Nanobody design against a DUF952 domain-containing protein

The target is a DUF952 domain-containing protein, or possibly one domain of it: MSASEIYKIINKDEWAAAEAAGVFKGASIDLTDGYIHFSTPAQAPETAALHFTGQEGLLLVSVSTDALGDALKWEASRGGDLFPHLYAPLEMSHVTRVDDLPVGTDGKHLFPAHVAAVGESS

The starting nanobody, numbered sequentially rather than by an antibody scheme: QVQLVESGGGLVQAGGSLRLSCAASRSISGIGSMGWYRQAPGKQRELVADIYANGNTYYADSVKGRFTIARDNAKNTAYLQMNSLKPEDTAVYYCNAVNSGSYAIQLWGQGTQVTVSS

In silico complex, binder last:
């Protein structure tokens, strides 16, 4: 079985508030759309480039797709690719790790090696 | 200063019903979600129900089929209809709202006691 991991890019203060609340209900775009947007390992750098360029204070939150059940849907978005969308709040118990996502000198974010691992080493 | 105004708690017999209300005290731009958490003595706070501005809803498994959340966006108010109440639903219920601005700001009510007697 290959377990896929998916990622959320989020501001440190927003994540801290979610931890204090006990669940993550979504960032601003997620609240607007009514589901939590995630990225696959292959998608996460482009997501950072499109929506987060130059922003400091970000975290990369890792989640195993096996933990999410039927609430996780794979839906077509920009370019016709399927993106993981979670139609439920994210429970803290489903988070596998949280990493800093620092900005480099060119404004692009520096992803941890496990994301750049071609990714499905479960 | 925006506050959440909660109402509707109290004491009820098992099998009974209560309706909780939660309103923002002033109109504010973009409340992205409203919902309820509950905390029983000695337990962790848990999300009970949530409703997004677009109408999407979420329920904890322990309340599915018994609780219904609804939202009046014009009044920035959410309602939690609690039917078929059980003693294990006894808790302090906290309204929560999250603004959908560029930085999400969480608002919390002061809590209302719900007690379900057997």
């Amino acid at each position: 079985m290959s377990a896929s991991e998916i990622y959320k890019i989020i501001n440190k203060d927003e994540w801290a508030a979610a931890e204090a609340a006990g669940v993550f209900k979504g960032a601003s775009i997620d609240l607007t759309d009514g589901y939590i947007h995630f990225s696959t390992p292959a998608q996460a750098p482009e997501t950072a480039a499109l929506h987060f360029t130059g922003q400091e204070g970000l975290l990369l939150v890792s989640v195993s797709t096996d933990a999410l059940g039927d609430a996780l849907k794979w839906e077509a978005s920009r370019g016709g690719d399927l993106f993981p969308h979670l139609y439920a709040p994210l429970e803290m118990s489903h988070v596998t790790r949280v990493d800093d996502l620092p900005v480099g000198t060119d404004g692009k974010h520096l992803f941890p090696a496990h994301v750049a691992a071609v990714g499905e080493s479960s | 200063q925006v506050q959440l105004v909660e109402s509707g708690g109290g004491l009820v017999q098992a099998g009974g019903s209560l309706r909780l209300s939660c309103a923002a005290s002033r109109s504010i731009s973009g409340i992205g979600s409203m919902g309820w958490y509950r905390q029983a003595p000695g337990k962790q706070r848990e999300l009970v129900a949530d409703i997004y501005a677009n109408g999407n809803t979420y329920y904890a498994d322990s309340v599915k089929g018994r609780f219904t959340i609804a939202r009046d966006n014009a009044k920035n108010t959410a309602y939690l209809q609690m039917n078929s109440l059980k003693p294990e639903d006894t808790a302090v219920y906290y309204c929560n709202a999250v603004n959908s601005g560029s930085y999400a700001i969480q608002l919390w009510g002061q809590g209302t006691q719900v007690t379900v007697s057997s």

All structures and effects on binding here are a model's predictions, not measurements.

The first variant has serine in place of Gly32, histidine in place of Tyr52 and leucine in place of Ala104. Tyr52, in CDR2, hydrogen-bonds to the backbone of target Lys25 and rests against target Leu31 and Gly34, while Gly32 and Ala104 only graze the target. These replacements yield a looser predicted binder than the starting design, which remains the incumbent. The model cannot place the variant reliably; histidine may be too short to do the tyrosine's job.

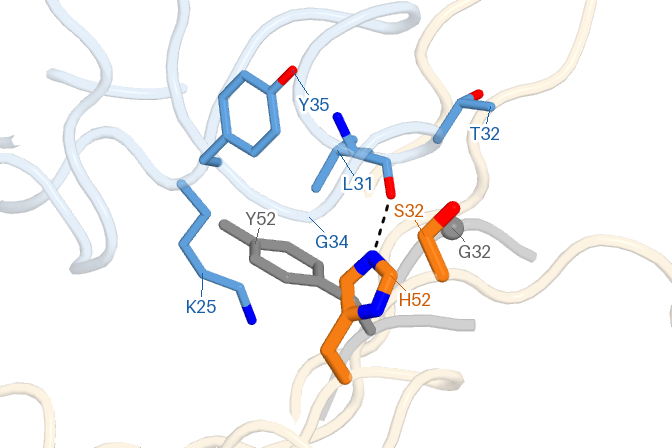
Histidine in place of Tyr52 and serine in place of Gly32 near target Lys25, Leu31 and Gly34, with old side chains gray, new ones orange and target residues blue. In every panel, a dashed line is a polar contact in that particular model; only those that persist from model to model count as bonds in the text.

Next come valine in place of Gly32 (CDR1) and aspartate in place of Ser100 (CDR3). Both old residues brush target Leu31, and the serine also skims target Ser28 and Thr32. Predicted affinity decreases relative to the incumbent. No dependable pose emerges, and such light contacts do not explain the loss.

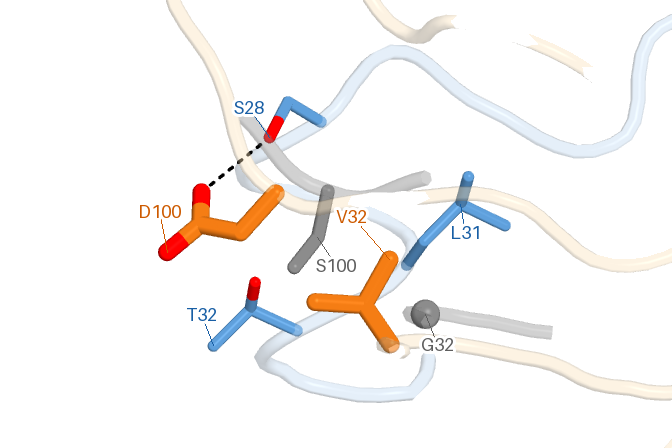
Aspartate in place of Ser100 and valine in place of Gly32, with target Ser28, Leu31 and Thr32.

Another variant puts leucine in place of Tyr52, tyrosine in place of Asn96 and threonine in place of Asn99. Tyr52 and the CDR3 residue Asn96 both hydrogen-bond to target Lys25, and Asn99 grazes target Leu31. Modelled affinity sinks below the incumbent's. The pose is uncertain, plausibly because leucine has no hydroxyl and a large ring at 96 crowds the lysine.

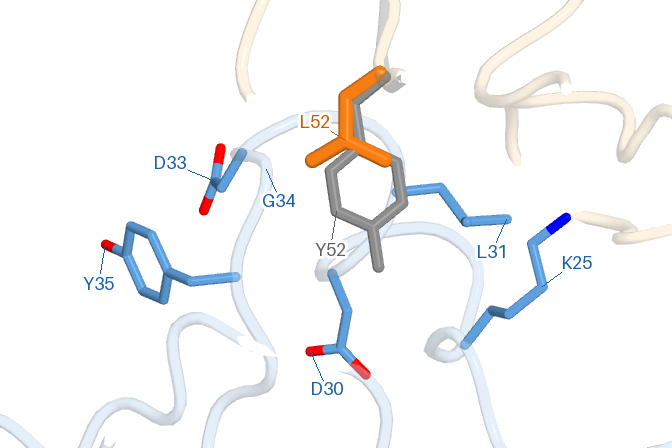
Leucine in place of Tyr52, overlaid on the earlier pose, with target Lys25, Leu31 and Gly34.

Glutamate in place of Tyr52 is paired with arginine in place of Asn54, a CDR2 residue that hydrogen-bonds to the backbone of target Asp33. The predicted outcome is a loss of affinity, with no reliable pose. Although the target has opposite charges nearby, the old residues hold its backbone, which probably calls for fit more than charge.

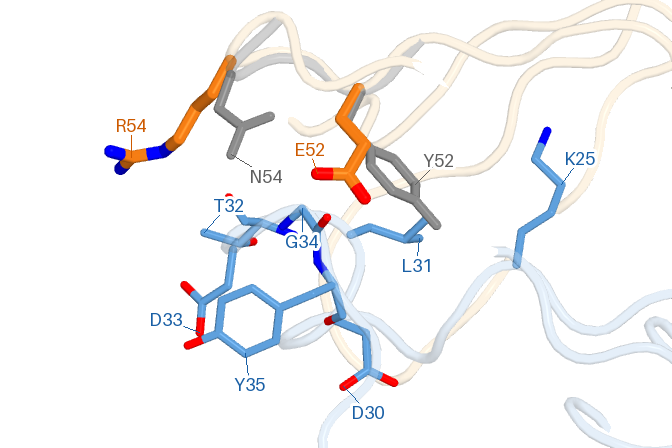
Glutamate in place of Tyr52 and arginine in place of Asn54, overlaid on the earlier pose, with target Lys25, Leu31 and Asp33.

Aspartate in place of Ser33, tyrosine in place of Asn56 and glycine in place of Val98 span all three CDRs. Ser33 hydrogen-bonds to target Lys25, Asn56 does so to the backbone of target Gly34, and Val98 leans on target Leu31. The combination gives a looser binder in the prediction. Its placement is unresolved, though glycine would be expected to leave the leucine less covered.

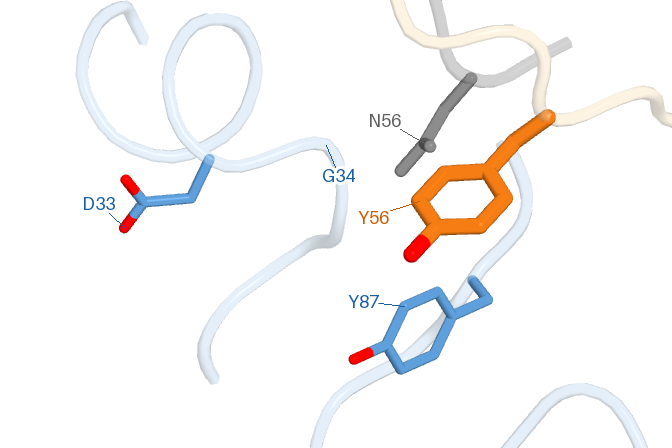
Tyrosine in place of Asn56, with target Asp33, Gly34 and Tyr87.

The next variant carries proline in place of Asp50, asparagine in place of Gly101 and valine in place of Ala104. Asp50, in CDR2, forms a salt bridge with target Lys25, the backbone of Gly101 hydrogen-bonds to target Ser28, and Ala104 skims target Glu14. Computed affinity falls relative to the incumbent. No convincing complex forms; proline removes the lysine's charged partner and may distort the strand.

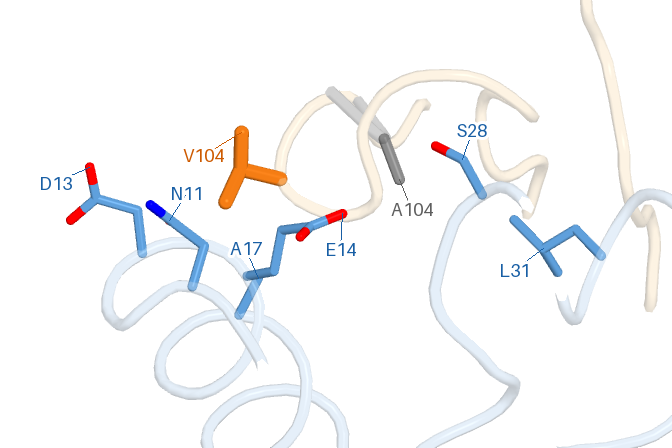
Valine in place of Ala104, overlaid on the earlier pose, with target Asp13, Glu14 and Ala17.

Alanine in place of Ser33, serine in place of Ala53 and aspartate in place of Asn96 are tried together. Ser33 and Asn96 hydrogen-bond to target Lys25, and Ala53 has no stable contact. Predicted affinity rises far above the incumbent's, and this variant takes over. Asp96 makes a salt bridge with the lysine, while Ala33 and Ser53 touch the target only lightly. Binder Tyr52 now also presses against the lysine, and Ser100 against target Leu31. The new charge pair is the likeliest cause, but it is not isolated here.

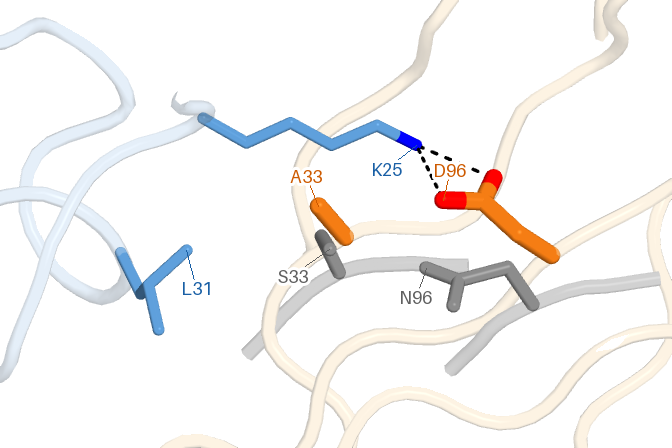
Alanine in place of Ser33 and aspartate in place of Asn96, with target Lys25 and Leu31.

Alanine in place of Tyr52 and serine in place of Asn54 shorten the residues bonded to the backbone of target Lys25 and Asp33. The prediction is a large loss of affinity. The model finds no trustworthy pose, as might be expected without the ring that lies across target Lys25, Leu31 and Gly34.

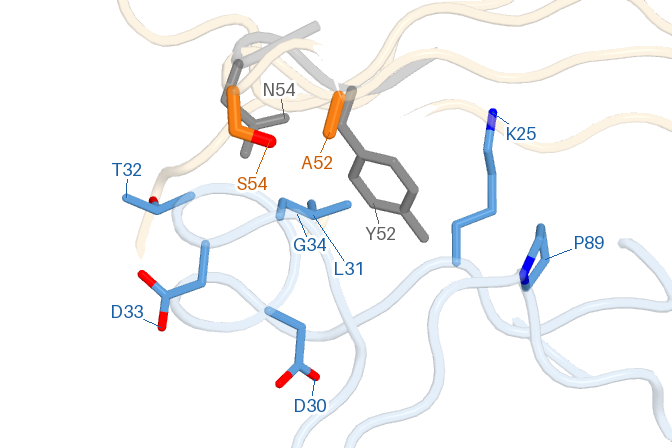
Alanine in place of Tyr52 and serine in place of Asn54, with target Lys25, Leu31, Asp33 and Gly34.

A further variant has valine in place of Ile28, threonine in place of Ser29 and glutamate in place of Ala104. The two CDR1 residues make no lasting contact, and Ala104, in CDR3, now rests on target Glu14. These replacements yield a tighter predicted binder, which becomes the incumbent. None of the new residues holds the target steadily, but binder Ile105 settles against the helix at target Asp13 and Glu14. A shift of CDR3 may be responsible; the contacts do not show which replacement matters.

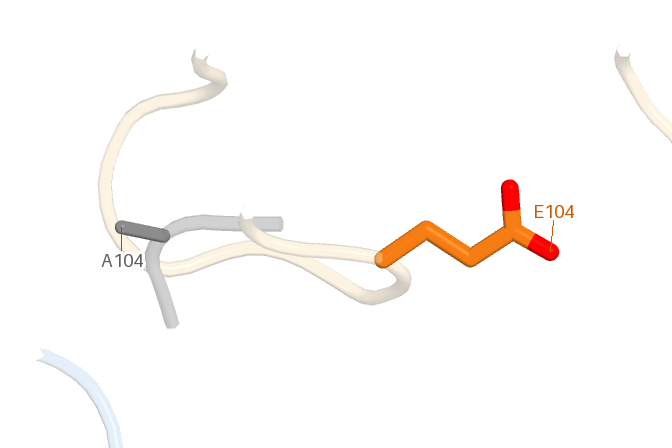
Glutamate in place of Ala104, with the old binder overlaid on the new pose and no target residue near enough to draw.

Histidine in place of Tyr52 is combined with tryptophan in place of Val98. Both old residues lie against target Leu31. Modelled affinity decreases sharply, and the binder has no well-defined position. Besides the loss of the tyrosine, tryptophan may be too bulky for the valine's space.

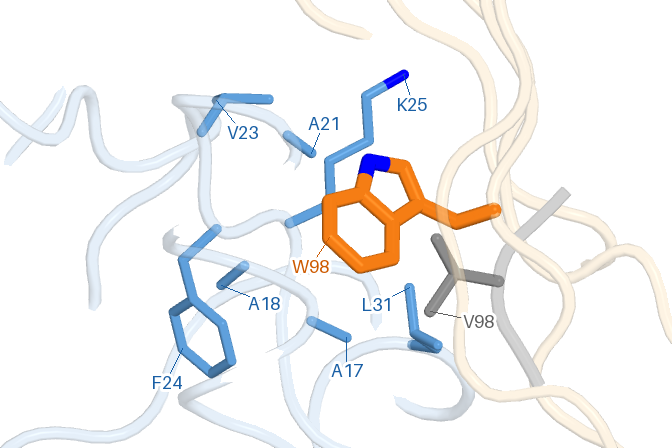
Tryptophan in place of Val98, with target Ala21, Val23, Lys25 and Leu31.

Within CDR2, asparagine in place of Asp50 accompanies tryptophan in place of Tyr58. Asp50 is salt-bridged to target Lys25, and Tyr58 covers target Ala88 and Pro89. Predicted affinity climbs above the incumbent's, and both replacements are kept. Asn50 hydrogen-bonds to the lysine and still lies along it, joined by the binder's framework Leu47, while Trp58 covers the same pair as the tyrosine. The broader ring may suit that nonpolar patch, and the lysine may need only one acidic partner; either could account for the gain.

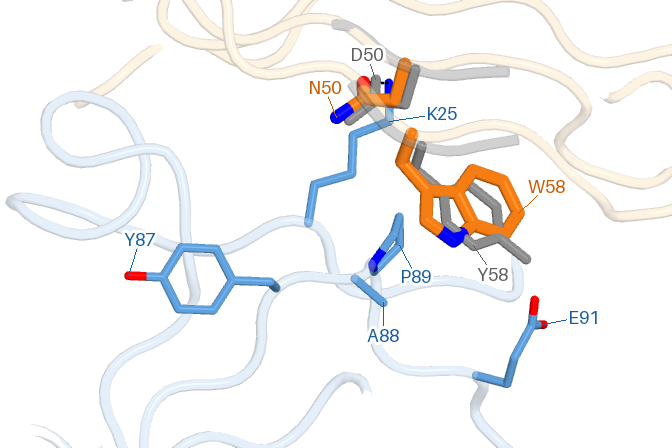
Tryptophan in place of Tyr58 and asparagine in place of Asp50, with target Lys25, Ala88 and Pro89.

Then come glycine in place of Ser53 and tyrosine in place of Asn56. Ser53 brushes target Leu31 and Thr32, and Asn56 sits against target Gly34, hydrogen-bonded to its backbone. The predicted outcome is essentially unchanged affinity, so the incumbent stays. Tyr56 gives up the hydrogen bond but lies on target Gly34 and Tyr87, Gly53 makes no steady contact, and binder Tyr52 loses its packing on target Lys25. Gains and losses seem to cancel, which suggests that tyrosine at 56 was not the main fault in the earlier variant carrying it.

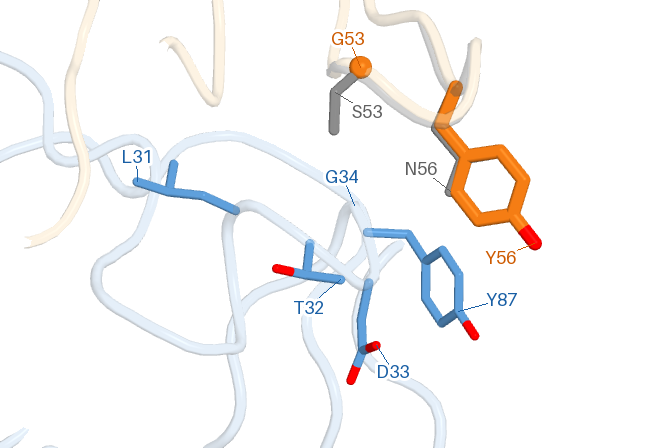
Tyrosine in place of Asn56 and glycine in place of Ser53, with target Leu31, Thr32, Gly34 and Tyr87.

Another variant has asparagine in place of Gly32, glycine in place of Asp96 and tyrosine in place of Asn99. Asp96 supplies the salt bridge to target Lys25, and the other two graze target Leu31. The result is a much looser predicted binder with no settled pose. Losing the lysine's charged partner is a likely contributor, though the added bulk elsewhere could also hurt.

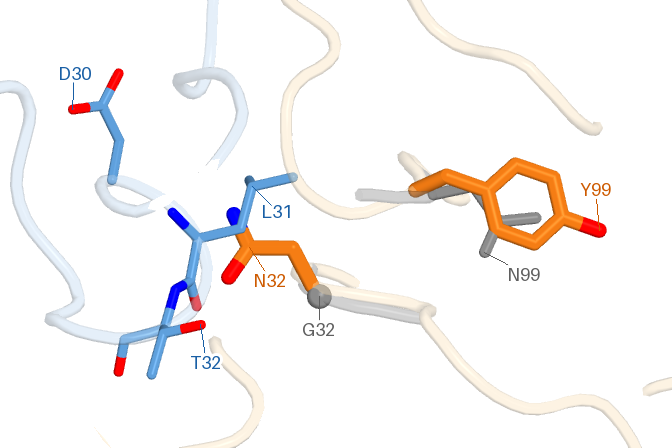
Asparagine in place of Gly32 and tyrosine in place of Asn99, overlaid on the earlier pose, with target Asp30, Leu31 and Thr32.

Histidine in place of Tyr52 comes with threonine in place of Asn54, again changing the residues that hold the backbone of target Lys25 and Asp33. Computed affinity drops steeply relative to the incumbent. The pose is unreliable, perhaps because neither shorter side chain reaches its backbone partner.

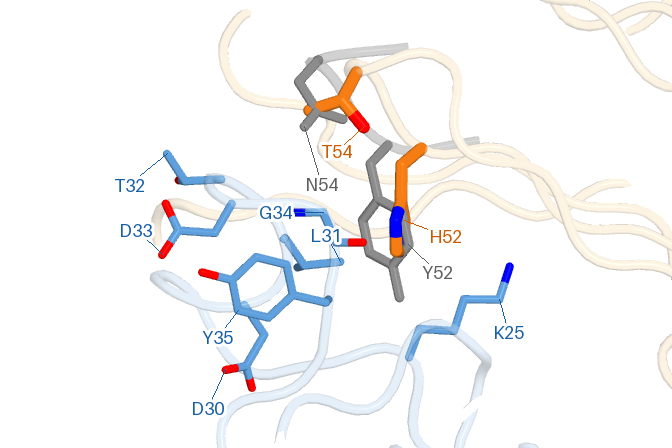
Histidine in place of Tyr52 and threonine in place of Asn54, with target Lys25, Leu31, Asp33 and Gly34.

Arginine in place of Ser53 is tried with asparagine in place of Asp96. The serine skims target Leu31 and Thr32, and the aspartate pairs with target Lys25. Predicted affinity slips below the incumbent's. Arg53 only brushes the leucine, Asn96 keeps a hydrogen bond to the lysine, and binder Gln106 comes to rest on target Ala17. A neutral amide appears to preserve the pose without matching the salt bridge, although the arginine may share the blame.

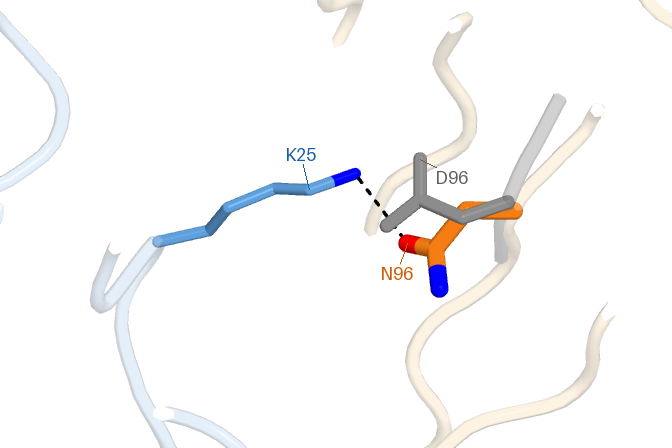
Asparagine in place of Asp96, with target Lys25.

Proline in place of Gly32, histidine in place of Tyr52 and leucine in place of Ser53 all fall around target Leu31, which the tyrosine presses on and the others barely reach. A large loss of affinity is predicted. The model again cannot place a histidine variant with confidence, and proline could also strain CDR1.

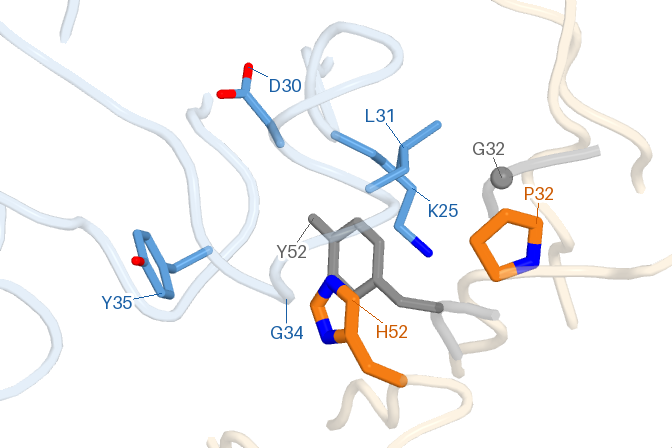
Histidine in place of Tyr52 and proline in place of Gly32, with target Lys25, Leu31 and Gly34.

Aspartate in place of Asn50 and asparagine in place of Asp96 exchange the hydrogen-bonding and salt-bridging partners of target Lys25. The exchange yields a looser predicted binder. Asp50 now makes the salt bridge and Asn96 the hydrogen bond, while binder Tyr37 gains contact with target Ala21 and Gln106 bonds to the backbone of target Ala17. Net charge is unchanged, so the acid is probably better positioned at 96.

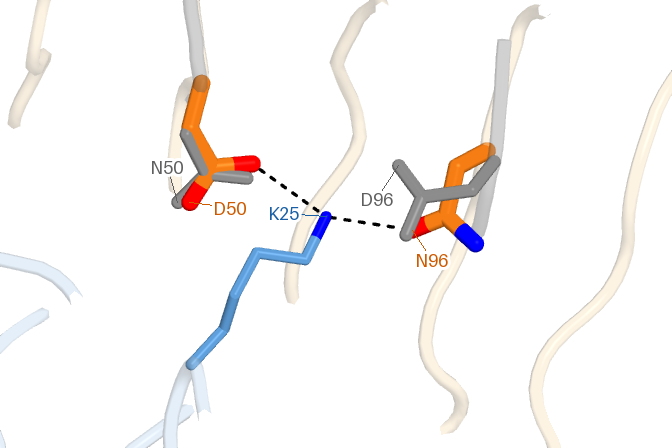
Aspartate in place of Asn50 and asparagine in place of Asp96, with target Lys25.

The best design overall carries Val28, Thr29, Ala33, Asn50, Ser53, Trp58, Asp96 and Glu104. It has a confidently modelled interface and is predicted to bind far more tightly than the start: QVQLVESGGGLVQAGGSLRLSCAASRSVTGIGAMGWYRQAPGKQRELVANIYSNGNTWYADSVKGRFTIARDNAKNTAYLQMNSLKPEDTAVYYCDAVNSGSYEIQLWGQGTQVTVSS

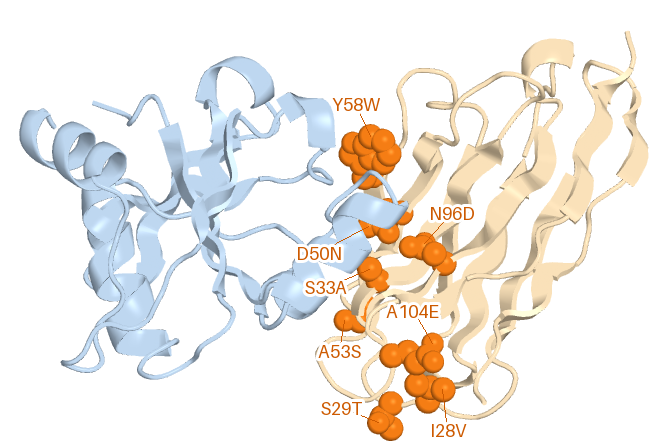
The whole final complex, with the target pale blue, the binder pale orange and side chains that differ from the start as orange spheres.

The predictions favor a binder built around target Lys25, with aspartate at binder position 96, neutral asparagine at 50, and Tyr37, Leu47 and Tyr52 packed against the lysine. They favor Tyr52, Asn54 and Asn56 for holding the target's backbone at Lys25, Asp33 and Gly34, although 56 also accommodates tyrosine. The rest of the preferred interface is largely nonpolar on the binder's side: Val98 on target Leu31, a large aromatic at 58 on target Ala88 and Pro89, Ile105 along the helix from target Asp13 to Ala17, and framework Trp108 on target Ala21.

The predictions argue against removing the acid from 96 or moving it to 50. Every variant that replaces Tyr52, Asn54, Val98 or Gly32 also loses its reliable pose. Those replacements always come with others, so the case for keeping each residue is circumstantial, and it is strongest for Tyr52.